A largely helical surface that mixes aliphatic side chains with lysine and glutamate poses a double problem: a binder must cover the nonpolar patches while accommodating the charges beside them. Such a site on an HdeA/HdeB family protein from Gemmobacter was the target of a ranked series of variants of a 119-residue nanobody. All structures and effects on binding were computed, not measured.

Target sequence: MRQILRATATLAAILLSVGPAAAAPSGAEICKKMIREGRANGMDQRKCLCAHRLAEATLDDDITALLFDSWYRGVNNMSAIERLPNQSRVKKQIATMALTLETRCK

Starting nanobody: QVQLQESGGGLVQAGGSLRLSCAASGSTSSIVAMGWYRQAPGKEREFVAAIGNFGEILYRDSVKGRFTISRDNAKNTVYLQMNSLKPEDTAVYYCAAIVLGVYGSEKYWGQGTQVTVSS

Modelled complex:
């Protein structure tokens, strides 16, 4: 009886700990991982952080969620980005980021 | 996937004008912007001008007021009108297509066209 109640409480605590507290990795964590894994295309930490901040400033959250997941895990989220609503919005924001990056993140 | 063909380069006297053209072919639906870079001998390739699909325009400061970028969306063609040319503008000019890629954007390059400005 007491052993079953303790096991039940432990399972309930485990389930509660799986909540939505998992935050997306920081720009610093993303850039460090990209550089370590050779996906940063020659960017150092400073330039990568600049690109990350620019992406946050120019892209909507649905785009950055997929883009930063690609940067962090090295996965191809292209199909998911192409399925986002309002593709003219998506393409315009990516074009704005790409053009601004050329002058703002040297 | 994207092929770029530049044209319109040549030799011109200082103060003269040239118009560069770049036509894109292949998988052009992913293009979000097109533009021009240049590379002088012994120097790194540098940004000149770009235009986005929705009319976003950016110029290198040293060419503002002298160069005009434009686009024919129906032809997937970008143009660079270069006026008041200076010897310092001498370089190989490369067309670039900016496409939607895995890490936000990727660039495709043309073969380049020589622009030579004599004084």
């Amino acid at each position: 009886m007491r052993q079953i109640l303790r096991a039940t409480a432990t399972l309930a605590a485990i389930l509660l700990s799986v909540g939505p507290a998992a935050a997306a990795p920081s720009g610093a964590e993303i850039c460090k991982k990209m550089i370590r894994e050779g996906r940063a295309n020659g960017m150092d930490q400073r330039k990568c952080l600049c690109a990350h901040r620019l992406a946050e400033a120019t892209l909507d959250d649905d785009i950055t969620a997929l883009l930063f997941d690609s940067w962090y895990r090295g996965v191809n989220n292209m199909s998911a980005i192409e399925r986002l609503p309002n593709q003219s919005r998506v393409k315009k924001q990516i074009a704005t980021m790409a053009l601004t990056l050329e002058t703002r993140c040297k | 996937q994207v092929q770029l063909q530049e044209s319109g380069g040549g030799l011109v006297q200082a103060g003269g004008s040239l118009r560069l053209s770049c036509a894109a072919s292949g998988s052009t639906s992913s293009i979000v912007a097109m533009g021009w870079y240049r590379q002088a001998p012994g120097k790194e390739r540098e940004f000149v001008a770009a235009i986005g699909n929705f009319g976003e325009i950016l110029y290198r400061d040293s060419v503002k007021g002298r160069f005009t970028i434009s686009r024919d969306n129906a032809k997937n063609t970008v143009y660079l009108q270069m006026n008041s040319l200076k010897p310092e503008d001498t370089a190989v000019y490369y067309c670039a297509a900016i496409v939607l890629g895995v890490y936000g954007s990727e660039k495709y390059w043309g073969q380049g066209t020589q622009v030579t400005v004599s004084s």

Residues are numbered sequentially along each chain, not by an antibody scheme. Initially, binder V32, A33, F54, E56 and L58 lay along the target helix spanning S88 to L99, and binder Y37 and K107 engaged target E102. In CDR3, L100, V102 and Y103 reached a patch that included target W71, N76 and M78. Each round changed the best nanobody so far, called the reference, and changes were carried forward only where stated.

In round 1 of the computational screen, L58W+G101I was predicted to leave binding about the same. Tryptophan kept the leucine's contact with target L99 and extended to A95 and T96, while isoleucine, like glycine, only grazed target M78. The broader coverage brought the pair no net benefit.

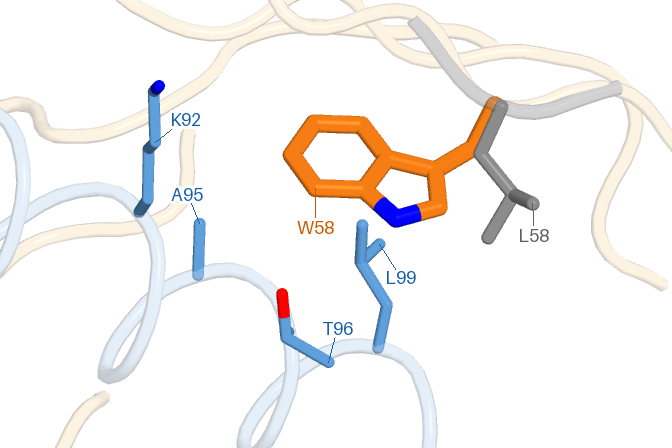
L58W near target K92, A95, T96 and L99 (blue), with the old side chain gray, the new one orange and the old binder laid onto the new pose. The close-ups each come from a single predicted structure, whose polar contacts are dashed; a bond that most other predictions lack is treated as absent in the text.

With S29Q in round 2, the modeled interaction was essentially undisturbed. This CDR1 serine had only brushed target K91, and glutamine found no steady partner, suggesting a peripheral position.

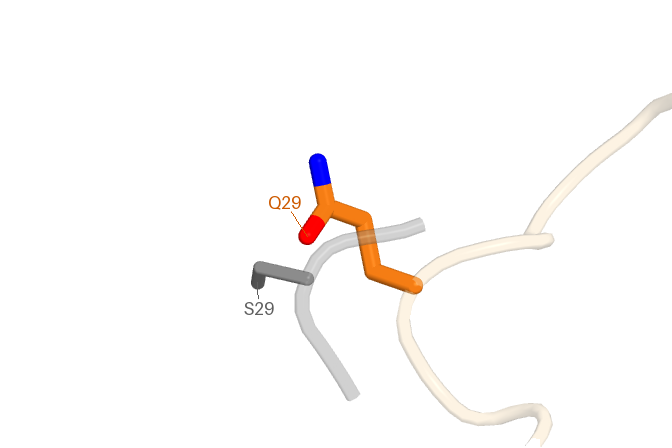
S29Q, with no target residue close enough to be drawn.

For G101M in round 3, the predicted effect was a decrease in binding. The CDR3 glycine had scarcely met target M78, and the variant could not be placed reliably, so contacts did not explain the loss.

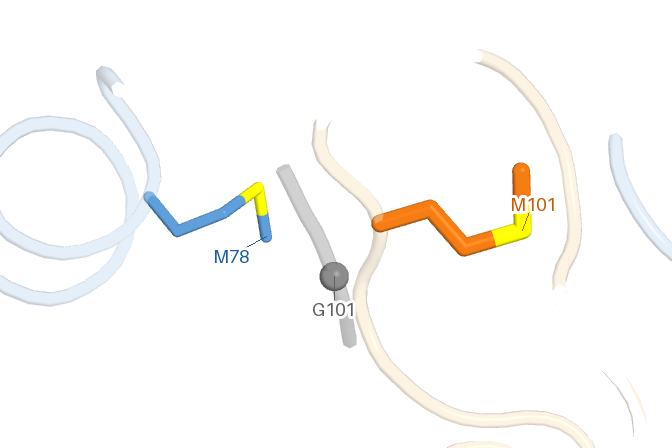
G101M beside target M78.

Round 4 modeled G104N, which appeared to impair binding. The CDR3 glycine had been in marginal contact with target L67, whereas asparagine hydrogen-bonded to target N41 and lay against N41 and M43. These added contacts did not account for the decline, which may have reflected a loop conformation better suited to glycine.

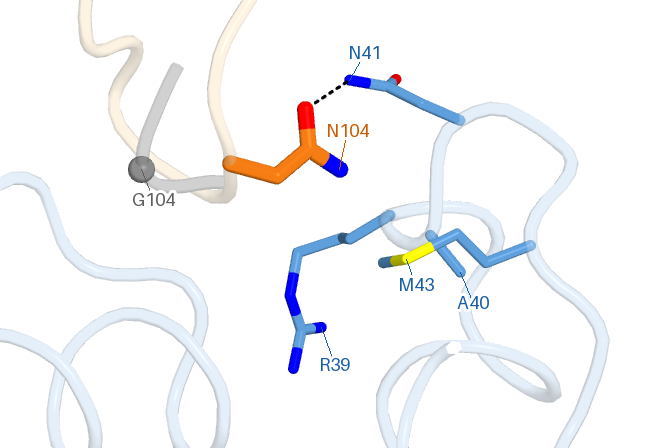
G104N near target R39, A40, N41 and M43, with the old binder laid onto the new pose.

In round 5, E56T+Y103V was predicted to weaken binding. The CDR2 glutamate had rested against target K92, and the CDR3 tyrosine against target R39, S70 and W71. Shorter side chains might not have reached these partners, but the variant's pose was uncertain and neither change was isolated.

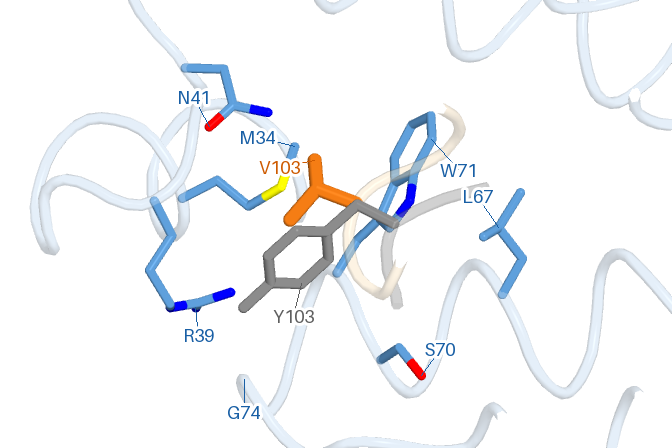
Y103V among target residues including R39, S70, W71 and G74.

Owing to G104E in round 6, the computed interaction was undermined. No dependable pose showed what replaced the glycine's slight contact with target L67. Together with round 4, this suggested that the position had little tolerance for a larger polar side chain.

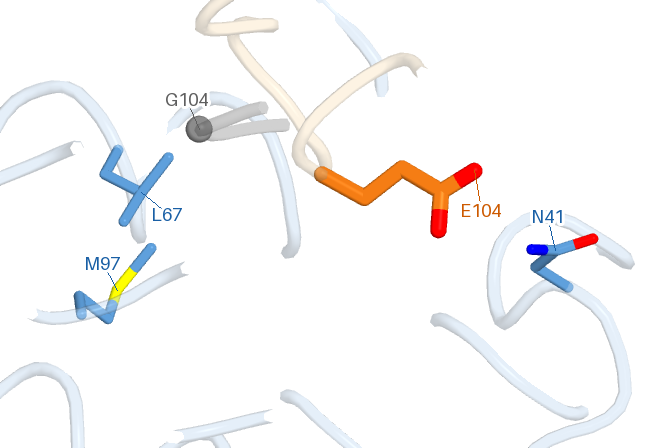
G104E near target N41, L67 and M97, with the variant laid onto the earlier design's pose.

For G101L in round 7, predicted binding decreased. As with methionine, replacing the glycine at the edge of target M78 left the complex poorly defined. Bulk alone was an incomplete explanation, because isoleucine had been tolerated here alongside L58W.

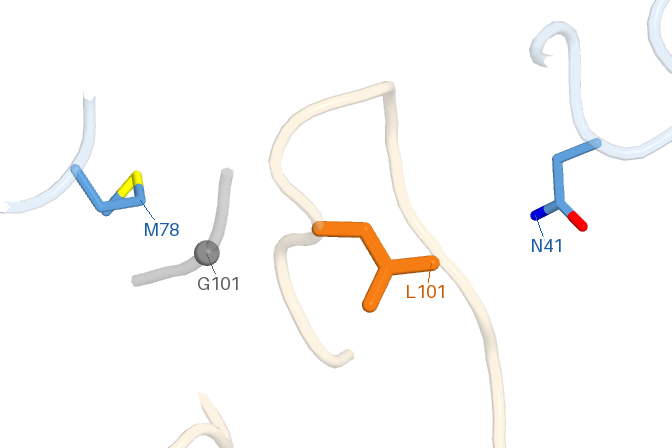
G101L near target N41 and M78.

Round 8 modeled V32I+G101V, which appeared to impair binding. The CDR1 valine had sat against target K91 and A95, and the glycine near target M78, but the new contacts could not be assigned with confidence. Either change could have been responsible.

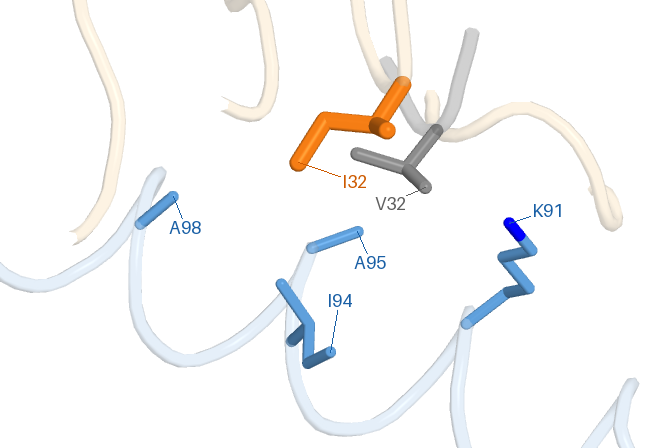
V32I near target K91, I94, A95 and A98.

In round 9, G52N was predicted to strengthen binding greatly, and the variant became the reference. The CDR2 glycine had barely reached target L99, whereas asparagine settled against target A95 and hydrogen-bonded to its backbone. Nearby, binder E56 gained a hydrogen bond to target T96, and binder F54 exchanged target S88 for A95. Binder Y103 lost contact with target W71. The small amide plausibly filled a gap and anchored CDR2 on the helix.

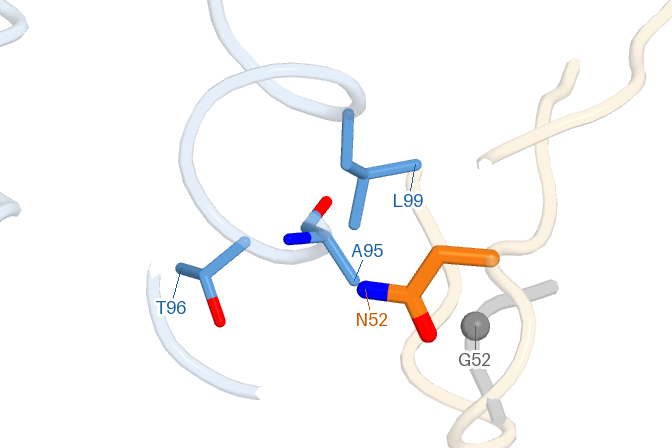
G52N near target A95, T96 and L99.

With Y103L in round 10, the modeled interaction was undermined. In the reference, tyrosine contacted target R39, S70 and G74 and hydrogen-bonded to the G74 backbone. Leucine, whose side chain cannot make that bond, touched only target N41. A hydrogen bond gained between binder Y37 and target E102 evidently did not compensate.

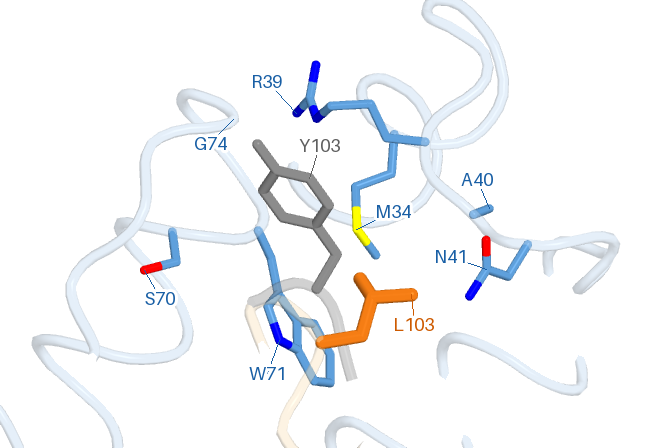
Y103L among target residues including R39, N41, S70 and G74.

For L58K in round 11, predicted binding increased, and the change was carried forward. Lysine lay against target L99 and T103, as leucine had. Around target E102, binder Y37 traded packing for a hydrogen bond, and binder F47 and I98 gained contacts. The lysine's methylenes probably preserved the nonpolar fit while its charge suited the neighborhood of that glutamate, although it formed no salt bridge.

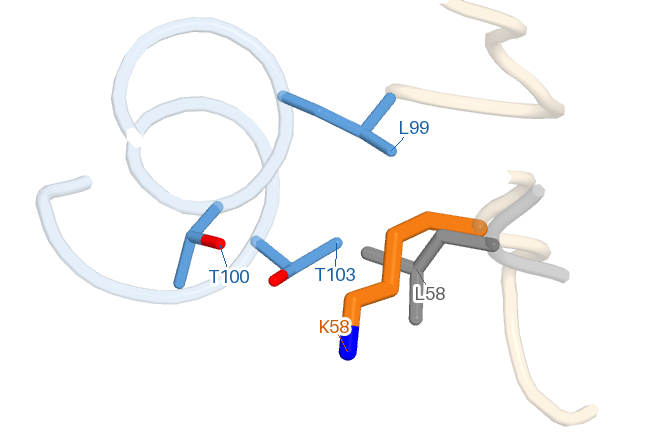
L58K near target L99, T100 and T103.

Round 12 modeled I98Y+Y103A, which appeared to enhance binding, and both changes entered the reference. Tyrosine at CDR3 position 98 kept the isoleucine's contact with target E102 and added a hydrogen bond, a natural pairing of hydroxyl and carboxylate. Alanine at 103 gave up target R39, S70 and G74 but hydrogen-bonded through its own backbone to target W71. Binder V32 and A50 also gained contacts with target A95 and L99, respectively. Neither change could be credited alone.

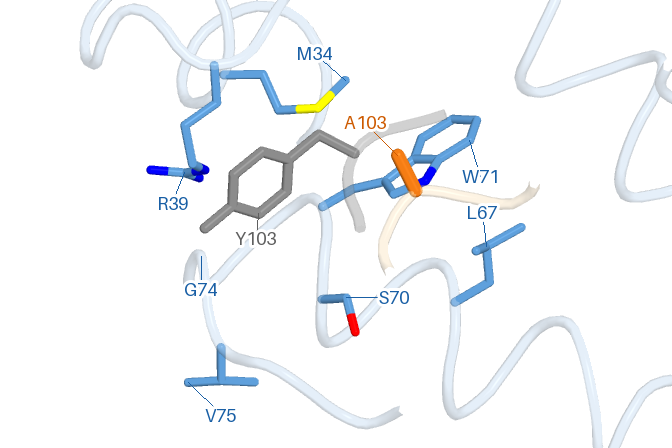
Y103A among target residues including R39, S70, W71 and G74.

In round 13, Y98E was predicted to weaken binding severely. Glutamate lost the tyrosine's hydrogen bond and packing with target E102, touched target A98 instead, and brought its negative charge close to target E102. Repulsion probably compounded the loss of the donor.

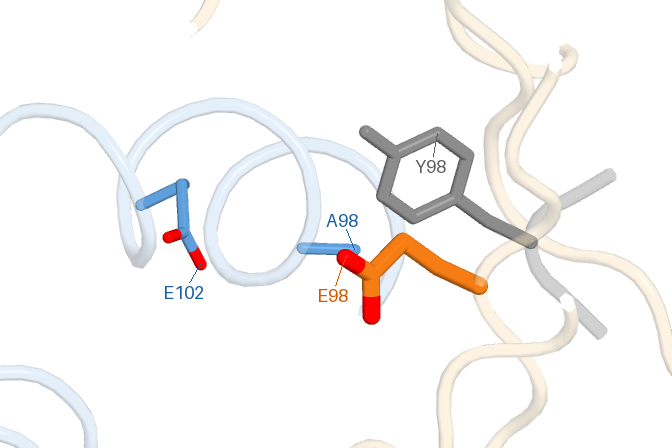
Y98E near target A98 and E102.

Owing to E56R+V102F in round 14, the computed interaction was undermined. Arginine lay along target T96 and L99 without the glutamate's hydrogen bond to T96. Valine had contacted target N76 and M78, whereas phenylalanine spread over target R39, S70, G74, V75 and N76. Binder N52 also lost its bond to the target A95 backbone. The missing hydrogen bonds may have outweighed the wider coverage, though the two changes were not separated.

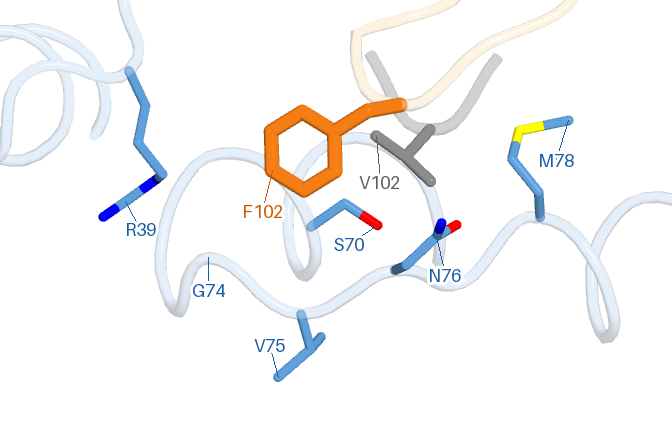
V102F near target R39, S70, G74, V75, N76 and M78.

For E56D in round 15, predicted binding showed no clear difference. The shorter aspartate no longer packed against target T96 but retained the hydrogen bond, suggesting that the carboxylate mattered more than the chain's length.

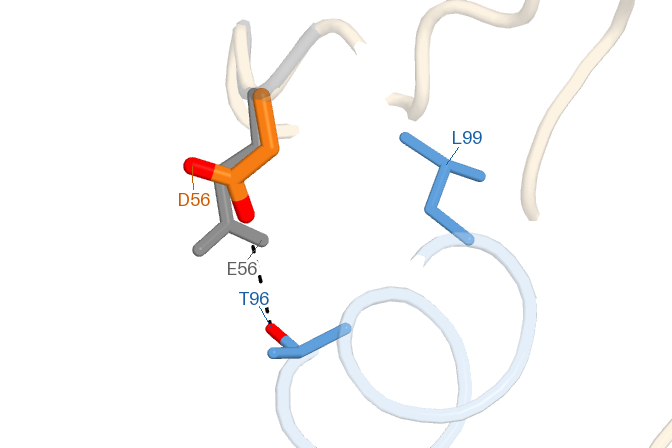
E56D near target T96 and L99.

Round 16 modeled A103P, which appeared to impair binding greatly. The backbone hydrogen bond to target W71 disappeared, and proline only skimmed target R39, N41 and W71. Proline lacks an amide hydrogen and restricts backbone geometry, and either property could have broken that bond.

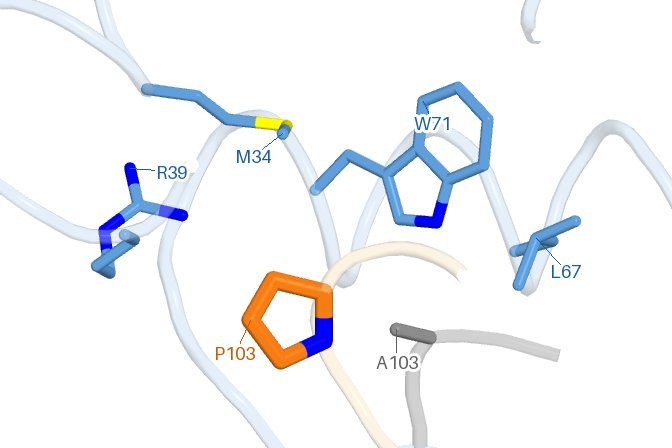
A103P near target M34, R39, L67 and W71.

In round 17, F54I+I57V was predicted to weaken binding sharply. Isoleucine at CDR2 position 54 kept target K92 and A95 but lost K91, while position 57 remained marginal to target L99. The pose shifted, and binder V32, Y37 and A50 lost packing against target A95, E102 and L99, respectively. Removal of the aromatic ring seemed the likelier cause, but it was not tested alone.

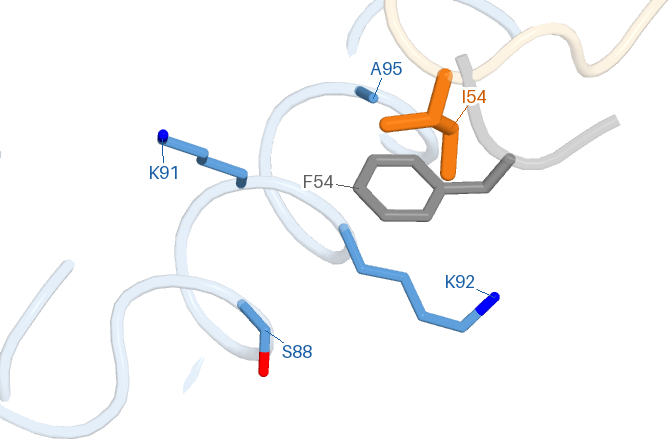
F54I near target S88, K91, K92 and A95.

With F54Y in round 18, the modeled interaction was largely undisturbed, and the reference kept phenylalanine. Both rings lay against target K91, K92 and A95, consistent with a flat face suiting the lysines' aliphatic stems and the hydroxyl adding little.

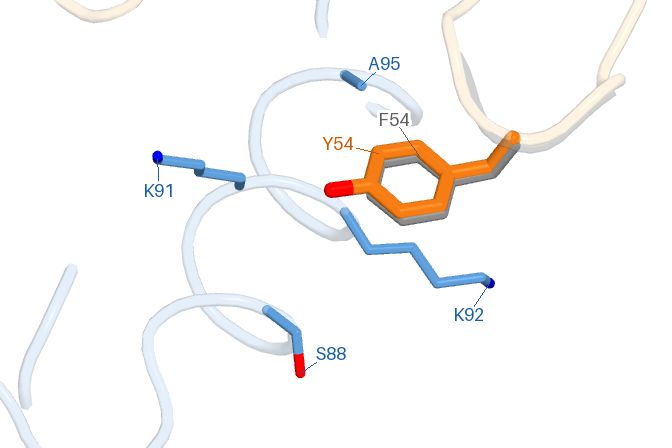
F54Y near target S88, K91, K92 and A95.

The best design overall carried G52N+L58K+I98Y+Y103A. It was predicted to bind far better than the starting nanobody, and its interface was modeled with confidence.

Final nanobody: QVQLQESGGGLVQAGGSLRLSCAASGSTSSIVAMGWYRQAPGKEREFVAAINNFGEIKYRDSVKGRFTISRDNAKNTVYLQMNSLKPEDTAVYYCAAYVLGVAGSEKYWGQGTQVTVSS

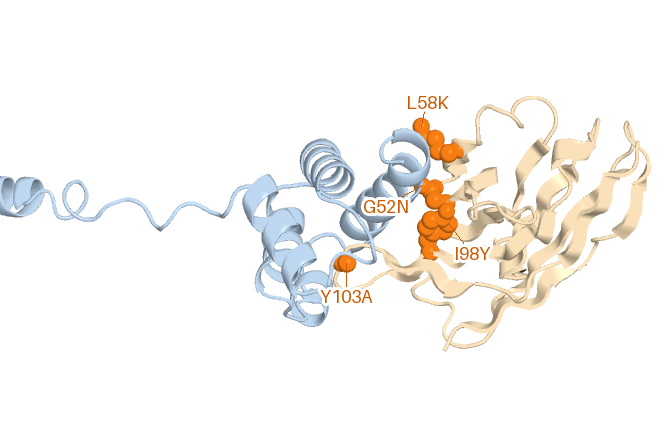
The whole final complex, with the target pale blue, the binder pale orange and the side chains that differ from the start as orange spheres.

Taken together, the predictions favored a binder that followed the target helix from K91 to T103, combining nonpolar packing with well-placed hydrogen bonds. In CDR2, this meant asparagine at 52 for the target A95 backbone, an aromatic ring at 54 against target K91 and K92, either acidic residue at 56 for target T96, and lysine at 58 across target L99 and T103. Target E102 was best served by hydrogen bonds from binder Y37 and Y98 and a salt bridge from binder K107. Elsewhere in CDR3, the favored design placed L100 against target I94, V102 against target N76 and M78, and the backbone of A103, introduced together with Y98, at target W71.

The predictions most clearly disfavored a negative charge at binder position 98, proline at 103, and the paired change that removed the ring at 54. They also argued for keeping the glycines at binder positions 101 and 104, and against enlarging side chains for extra contact at the expense of the CDR2 hydrogen bonds.